# Shaping a minibinder against a serralysin C-terminal domain protein

The target is a *Microcystis* peptidase M10 serralysin C-terminal domain-containing protein: MGTDIFIFQFSQSTSAALDQVTDFAIGTDKIDLLSQAGAAINAPVAFTRATDSTTTNINTIVANVFTDANGATAGNQALGINSAVLVRDNSSSTYLIINDGTAGFQSANDLVINLTGLTGTLPALGPIAVNSFFV

The starting binder has 70 residues: QRAMTIKELFLQDDDLPEVRDFLRKKREEVEKNLADGKISPDTAKQLMDTIDGFEALVDEAEAIKAALAS

Computed backbone of the complex, before any changes:
């Protein structure tokens, strides 16, 4: 019916396991981010789809997208601060990985969201319009 | 709503050797691409800093697991 807004806060787990966010509808539903302190923050400044993973190991997937975030560009592309990556694994699981604005490697507090089971058409590899997933 | 921090994922995963092997290979790839002129020195530095950070996270996770097993 209306737009659902899913709220996530950096440095906070909302579950002991990486279970699916059910029913995220591409083009309808949105993600809203909160800082580590719980304050509203802007949507990511960049958003890309990475090349489909050749493994189902989520930790390897995460390390890969931080070193090769843009699936439309050959070579290595680092994941910038305040940036997000959408990635599909080898078995059609879908993850959203979000890097906050903290300088240096602070990825320990960055978020991984399991969007497997989302509806709609996945964006093409490479740049994604930020407002297609974020408010 | 189901999200986890990257640190929590690494602490719960028992396949950290795979991640460490991936990071070793990625470091070699970045070094080669820099030497071949395919990436800039600034890009190579960003990638190496990222790889170093993930290696430190793997080291921390392994140390915590070893301490809990003792």
């Amino acid at each position: 019916m209306g737009t659902d807004i899913f709220i996530f806060q950096f440095s906070q787990s909302t579950s002991a396991a990486l279970d699916q966010v059910t029913d995220f509808a591409i083009g309808t539903d949105k993600i809203d981010l909160l800082s580590q302190a719980g304050a509203a923050i802007n949507a990511p400044v960049a958003f890309t789809r990475a090349t489909d993973s050749t493994t189902t190991n989520i930790n390897t997937i995460v390390a890969n997208v931080f070193t090769d975030a843009n699936g439309a560009t050959a070579g290595n592309q680092a994941l910038g601060i305040n940036s997000a990556v959408l990635v599909r694994d080898n078995s059609s699981s879908t993850y959203l990985i979000i890097n906050d604005g903290t300088a240096g490697f602070q990825s320990a507090n960055d978020l991984v969201i399991n969007l497997t089971g989302l509806t709609g058409t996945l964006p093409a590899l490479g740049p994604i319009a930020v407002n297609s997933f974020f408010v | 709503q189901r999200a986890m921090t990257i640190k929590e994922l690494f602490l719960q995963d028992d396949d950290l050797p795979e991640v460490r092997d991936f990071l070793r290979k990625k470091r070699e790839e970045v070094e080669k691409n820099l030497a071949d002129g395919k990436i800039s020195p600034d890009t190579a530095k960003q990638l190496m800093d990222t790889i170093d950070g993930f290696e430190a996270l793997v080291d921390e996770a392994e140390a915590i697991k070893a301490a809990l097993a003792s």

The binder's N-terminal loop lies along target F8, L18, D19 and V112. Its three helices cover a hydrophobic patch around target V62, A63, F66 and F105, edged by the target's polar N57, N59, T60, N64, T67 and N76.

None of these binders was made or assayed; structures and outcomes alike are computed. Each mutant is built on and compared with the incumbent, the best design so far. Residues belong to the binder unless marked as the target's.

## Helix 3 and the N-terminal segment

Q: What does L47→Y + F54→M + L57→M do?

A: Predicted binding is sharply reduced. In helix 3, L47 originally rests against target T67, N76 and A78, F54 covers the hydrophobic patch, and L57 grazes target A108. The mutant cannot be placed reliably, so its contacts offer no explanation.

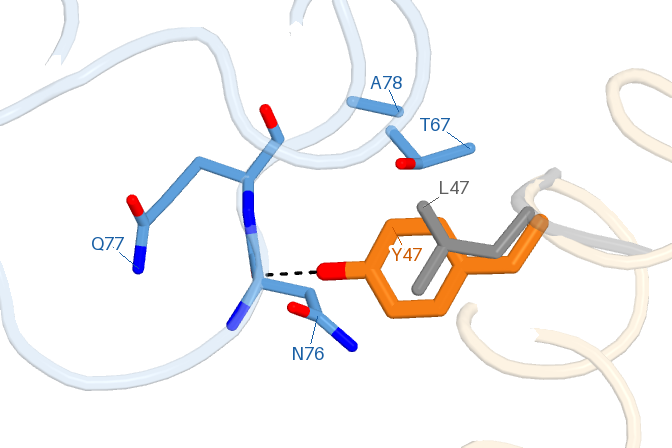
L47→Y beside target T67, N76, Q77 and A78, with the old side chain gray, the new one orange and target residues blue. The close-ups each come from a single predicted structure, whose polar contacts are dashed; the discussion ignores those that don't recur across predictions.

Q: How does R2→D + I6→H + L47→Y fare?

A: It is expected to hurt. D2 loses the salt bridge to target D19. H6 still touches target V62 and F66 but lacks isoleucine's backbone hydrogen bonds to target A108 and D110. These losses may outweigh Y47's new bond to the target N76 backbone.

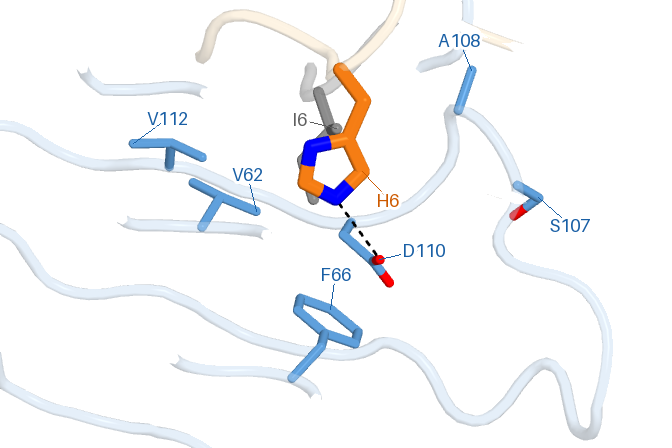
I6→H near target V62, F66, A108 and D110.

Q: What about F10→L + E29→P?

A: Predicted binding is essentially unchanged. Leucine lies against target N59 as phenylalanine does, suggesting that the ring is dispensable. P29, in helix 2, gives up a hydrogen bond to target N76. The incumbent stays.

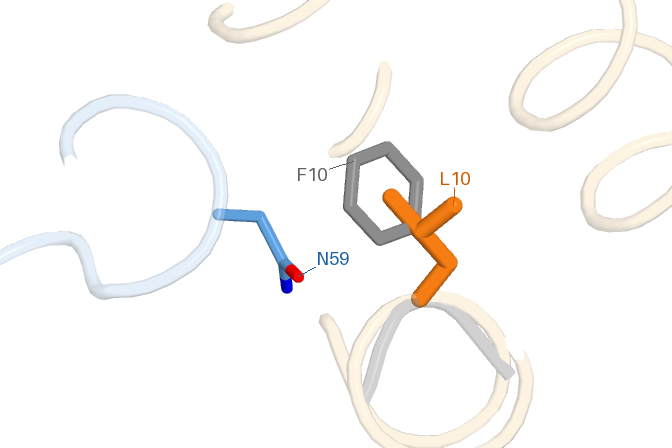
F10→L beside target N59.

Q: What follows from A3→L + I6→T?

A: The pair is predicted to be harmless, but is not kept. L3 reaches target L111 as well as F8. The smaller, polar T6 leaves the hydrophobic patch but hydrogen-bonds to the target backbone at S107 and D110, perhaps compensating.

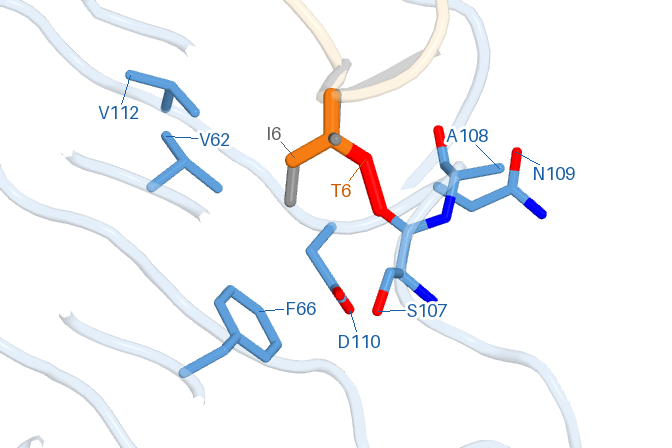
I6→T near target V62, F66, S107 and D110.

Q: How does R2→S + F10→W + G53→E compare?

A: The calculation has no clear preference, so the incumbent remains. S2 trades the salt bridge with target D19 for a hydrogen bond to its backbone. W10 extends to target V62 and E53 meets target F105, while T50 slips off target F66.

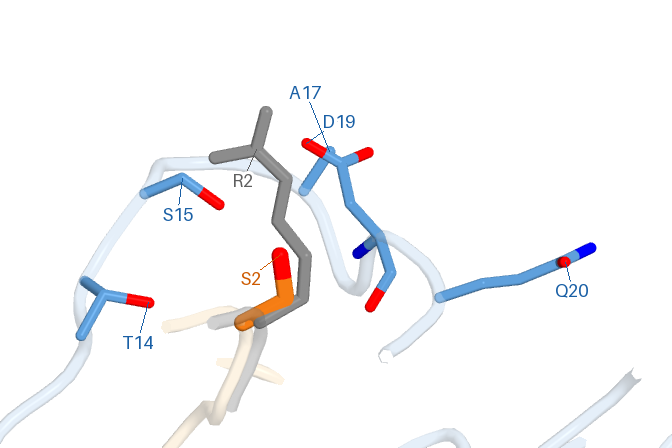
R2→S near target S15, D19 and Q20.

Q: What happens with Q1→I + E8→L + F54→M?

A: This mutant is disfavored by the calculation. Residue 1 moves from target F6 and F8 to target T14, and leucine cannot make glutamate's hydrogen bond to target S13. M54 loses target V62; a flexible chain may cover the patch less well than a ring.

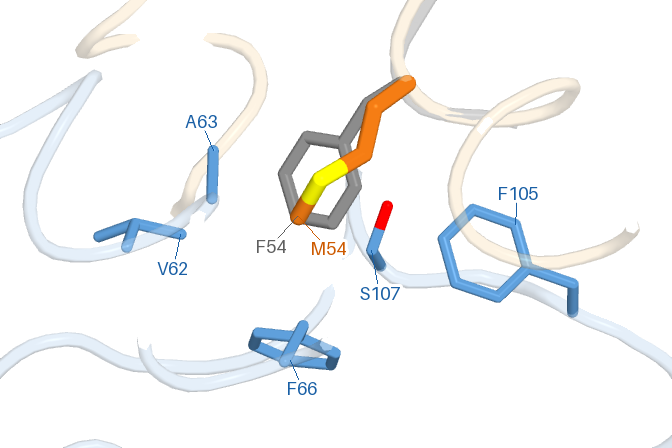
F54→M near target V62, A63, F66 and F105.

## Helix 2 and its flanking loops

Q: What does I39→Q do alone?

A: It is expected to help, and becomes the incumbent. Isoleucine in this loop only brushes target N76, whereas glutamine's amide hydrogen-bonds to that residue's backbone. K26 also gains a bond to target N76 as N33 loses its own, so the benefit may involve the neighbors too.

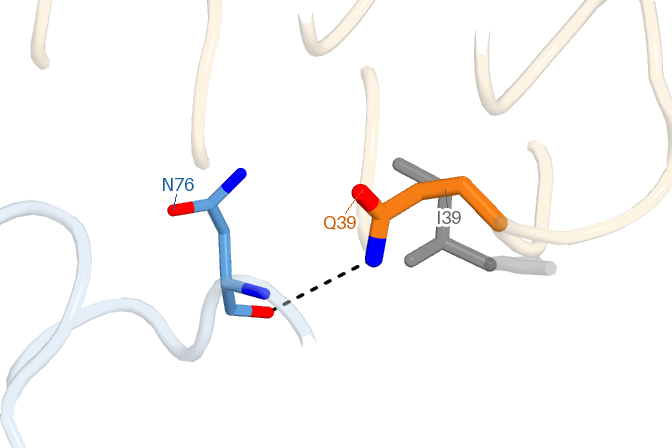
I39→Q beside target N76.

Q: How does E8→K + F22→M + L23→R fare?

A: It is predicted to be very harmful. K8 bonds to the target S15 backbone, M22 retains target T60, A63 and N64, and R23 loses leucine's faint contact with target A63. The damage may lie partly elsewhere: R2's salt bridge and I6's backbone bond to target A108 disappear.

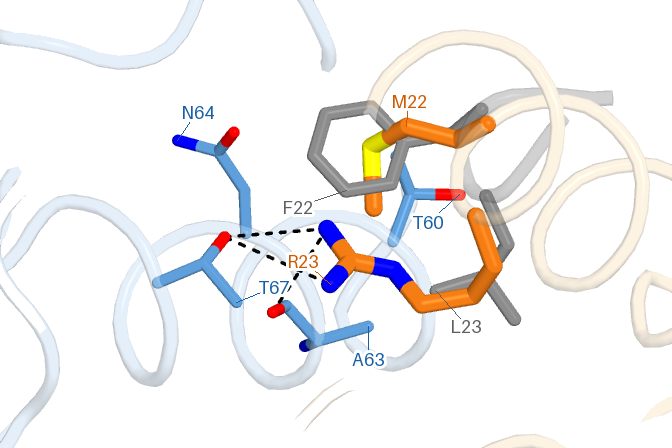
F22→M + L23→R near target T60, A63, N64 and T67.

Q: And I6→Y + F22→Q + K26→Y?

A: The calculation strongly disfavors it and finds no dependable bound arrangement. In the incumbent, I6 sits against target V62 and F66, F22 covers target A63, and K26 bonds to target N76. Tyrosine may be too bulky at position 6, but no mutation is isolated.

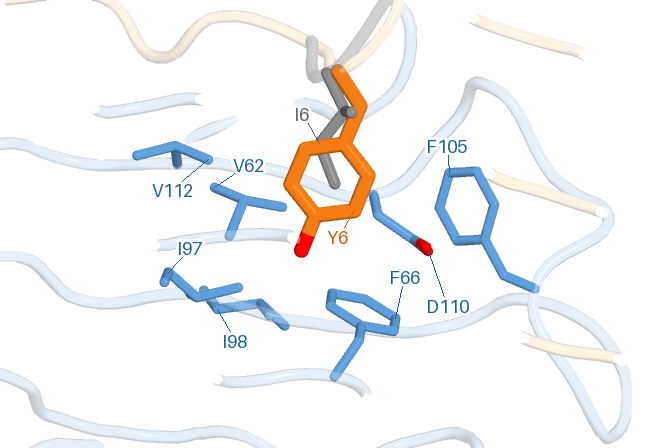
I6→Y near target V62, F66, F105 and V112.

Q: What comes of D13→E + F22→Q + L47→I?

A: Predicted binding is reduced. I47 keeps leucine's partners, and E13 gains a hydrogen bond to target N57 while E18 loses its bonds to target T55 and N57. Q22 holds target T60 but releases A63 and N64, a plausible cost of removing the broad ring.

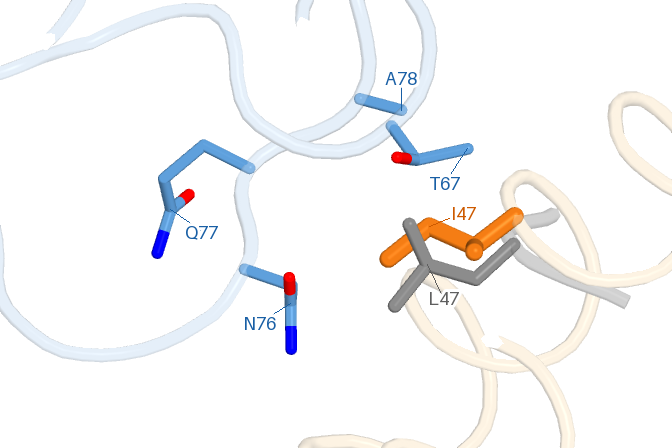
L47→I near target T67, N76, Q77 and A78.

Q: What about V19→R + Q39→I?

A: The pair is favored by the calculation and carried forward. R19 keeps valine's contact with target N59, and its long, polar side chain adds hydrogen bonds to target N57 and T60. Position 39 reverts, surrendering its bond to target N76. Since glutamine was preferred there in isolation, arginine probably supplies the gain.

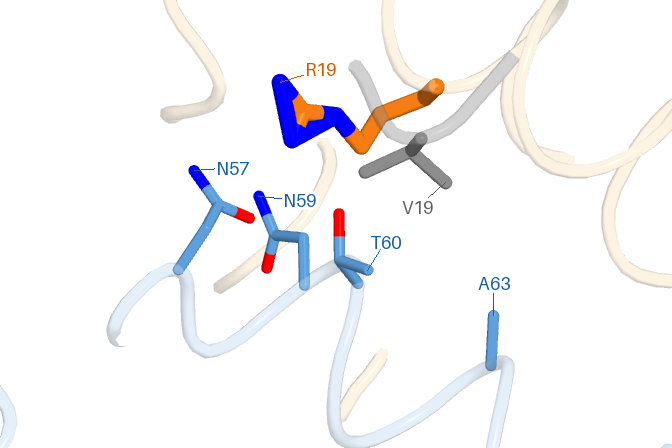
V19→R near target N57, N59, T60 and A63.

## The N-terminal loop and the helical face

Q: How does R2→S + R19→P + F54→M compare?

A: The combination is expected to hurt. P19 cannot make arginine's bonds to target N57 and T60, and may strain helix 2, while M54 loses target F66. S2 again swaps the salt bridge for a backbone contact, an exchange tolerated earlier, so the other mutations seem likelier causes.

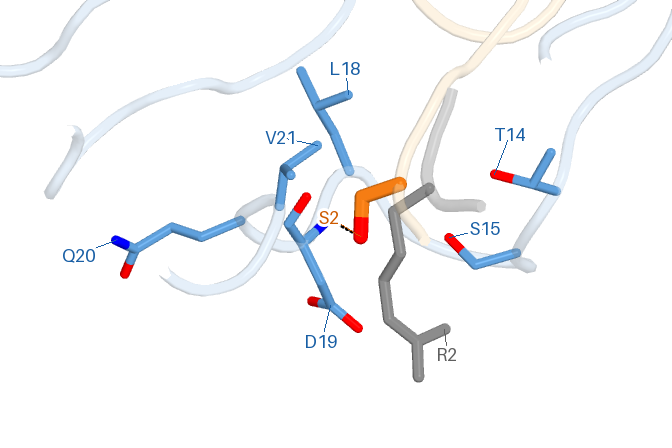
R2→S near target D19, Q20 and V21.

Q: What does F10→M + A44→H + Q46→E do?

A: Predicted binding stays about level, and the incumbent stands. M10 still meets target N59 and E46 still meets target A78. Position 44, in helix 3, has no lasting contact with either side chain.

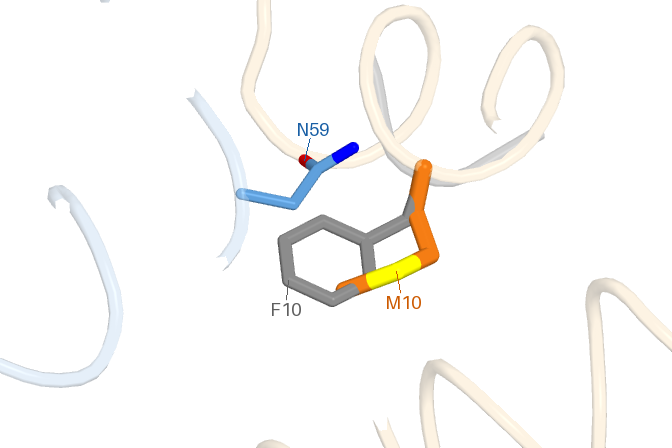
F10→M beside target N59.

Q: What happens with T5→Y + K7→S + Q12→M?

A: A large loss of binding is predicted. In the incumbent, T5 and K7 lie against target A108, and Q12 hydrogen-bonds to the target A16 backbone. Methionine's side chain cannot donate that bond, and tyrosine might crowd the start of helix 1. Without a trustworthy modelled complex, both explanations are tentative.

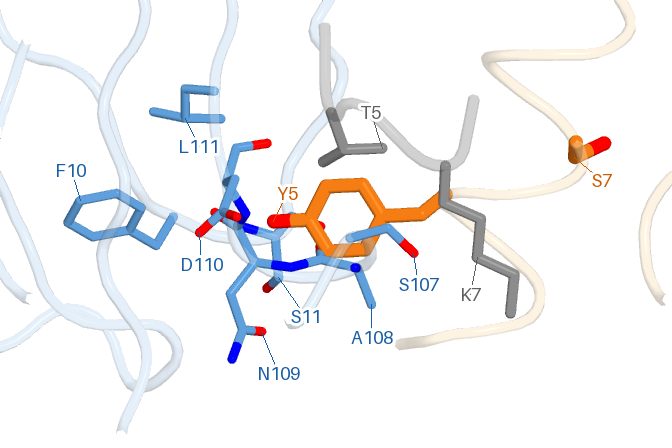
T5→Y + K7→S, laid onto the incumbent's pose, near target S11, S107, A108 and N109.

Q: How does Q1→S + K26→R + L47→T fare?

A: Predicted binding is improved, and all three are kept. S1 leaves target F6 and F8 to bond through its backbone with target D19. R26 extends lysine's hydrogen bonding from target N64 to T67 as well. T47 adds bonds to the target backbone at N76 and A78, which leucine's side chain cannot make. Together they appear to suit these polar edges.

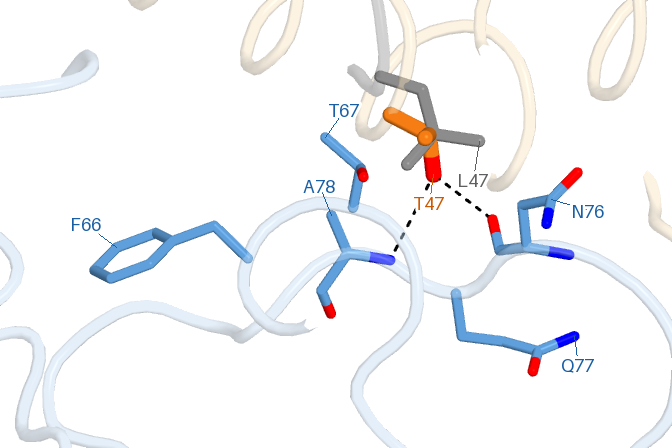
L47→T near target T67, N76 and A78.

Q: What follows from R2→N + I6→P + T43→E?

A: The set is predicted to be helpful and is adopted. N2 keeps target V21 and adds target F8, while E43 touches target Q77 as threonine does. P6 loses backbone bonds to target S107 and D110 but retains isoleucine's packing and adds target V112. Proline often suits a helix's first turn, which may contribute here.

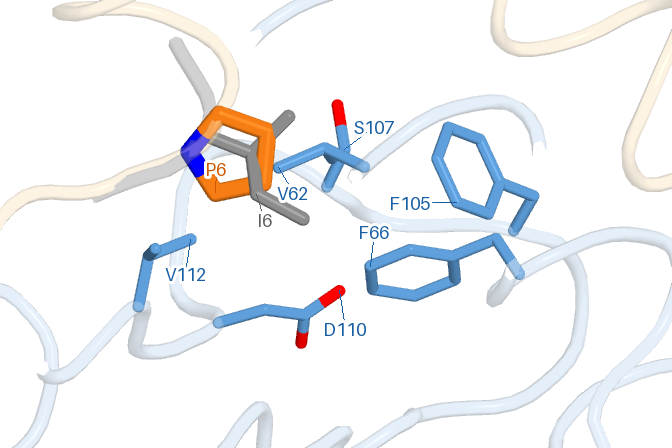
I6→P near target V62, F66, D110 and V112.

## The whole interface

This last mutant is the overall best, with predicted binding far better than the start's: SNAMTPKELFLQDDDLPERRDFLRKRREEVEKNLADGKISPDEAKQTMDTIDGFEALVDEAEAIKAALAS

It carries Q1→S + R2→N + I6→P + V19→R + K26→R + T43→E + L47→T.

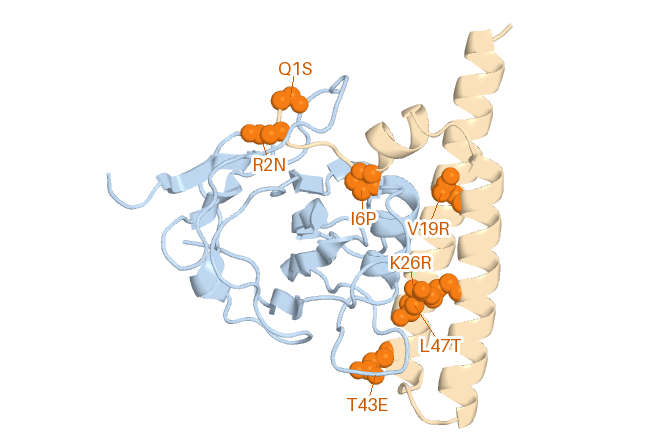
The final complex, with the target pale blue, the binder pale orange and side chains that differ from the start as orange spheres.

Most mutations come in groups, so individual preferences are inferences. At the center, the predictions favor nonpolar cover: a compact residue such as proline at position 6 against target V62 and F66, F54 on the same patch, and F22 over target A63. The N-terminal loop adds backbone pairing, S1 with target D19 and M4 with target V112.

Around that center they favor hydrogen-bond donors: arginine at 19 for target N57 and T60, arginine at 26 for target N64 and T67, and threonine at 47 for the target backbone at N76 and A78. Position 10 accepts several hydrophobic side chains, and position 2 does not need a salt bridge.

The predictions argue against replacing F22 or F54, placing aromatic rings at 6 or 47, putting proline at 19, or changing T5, K7 and Q12 together.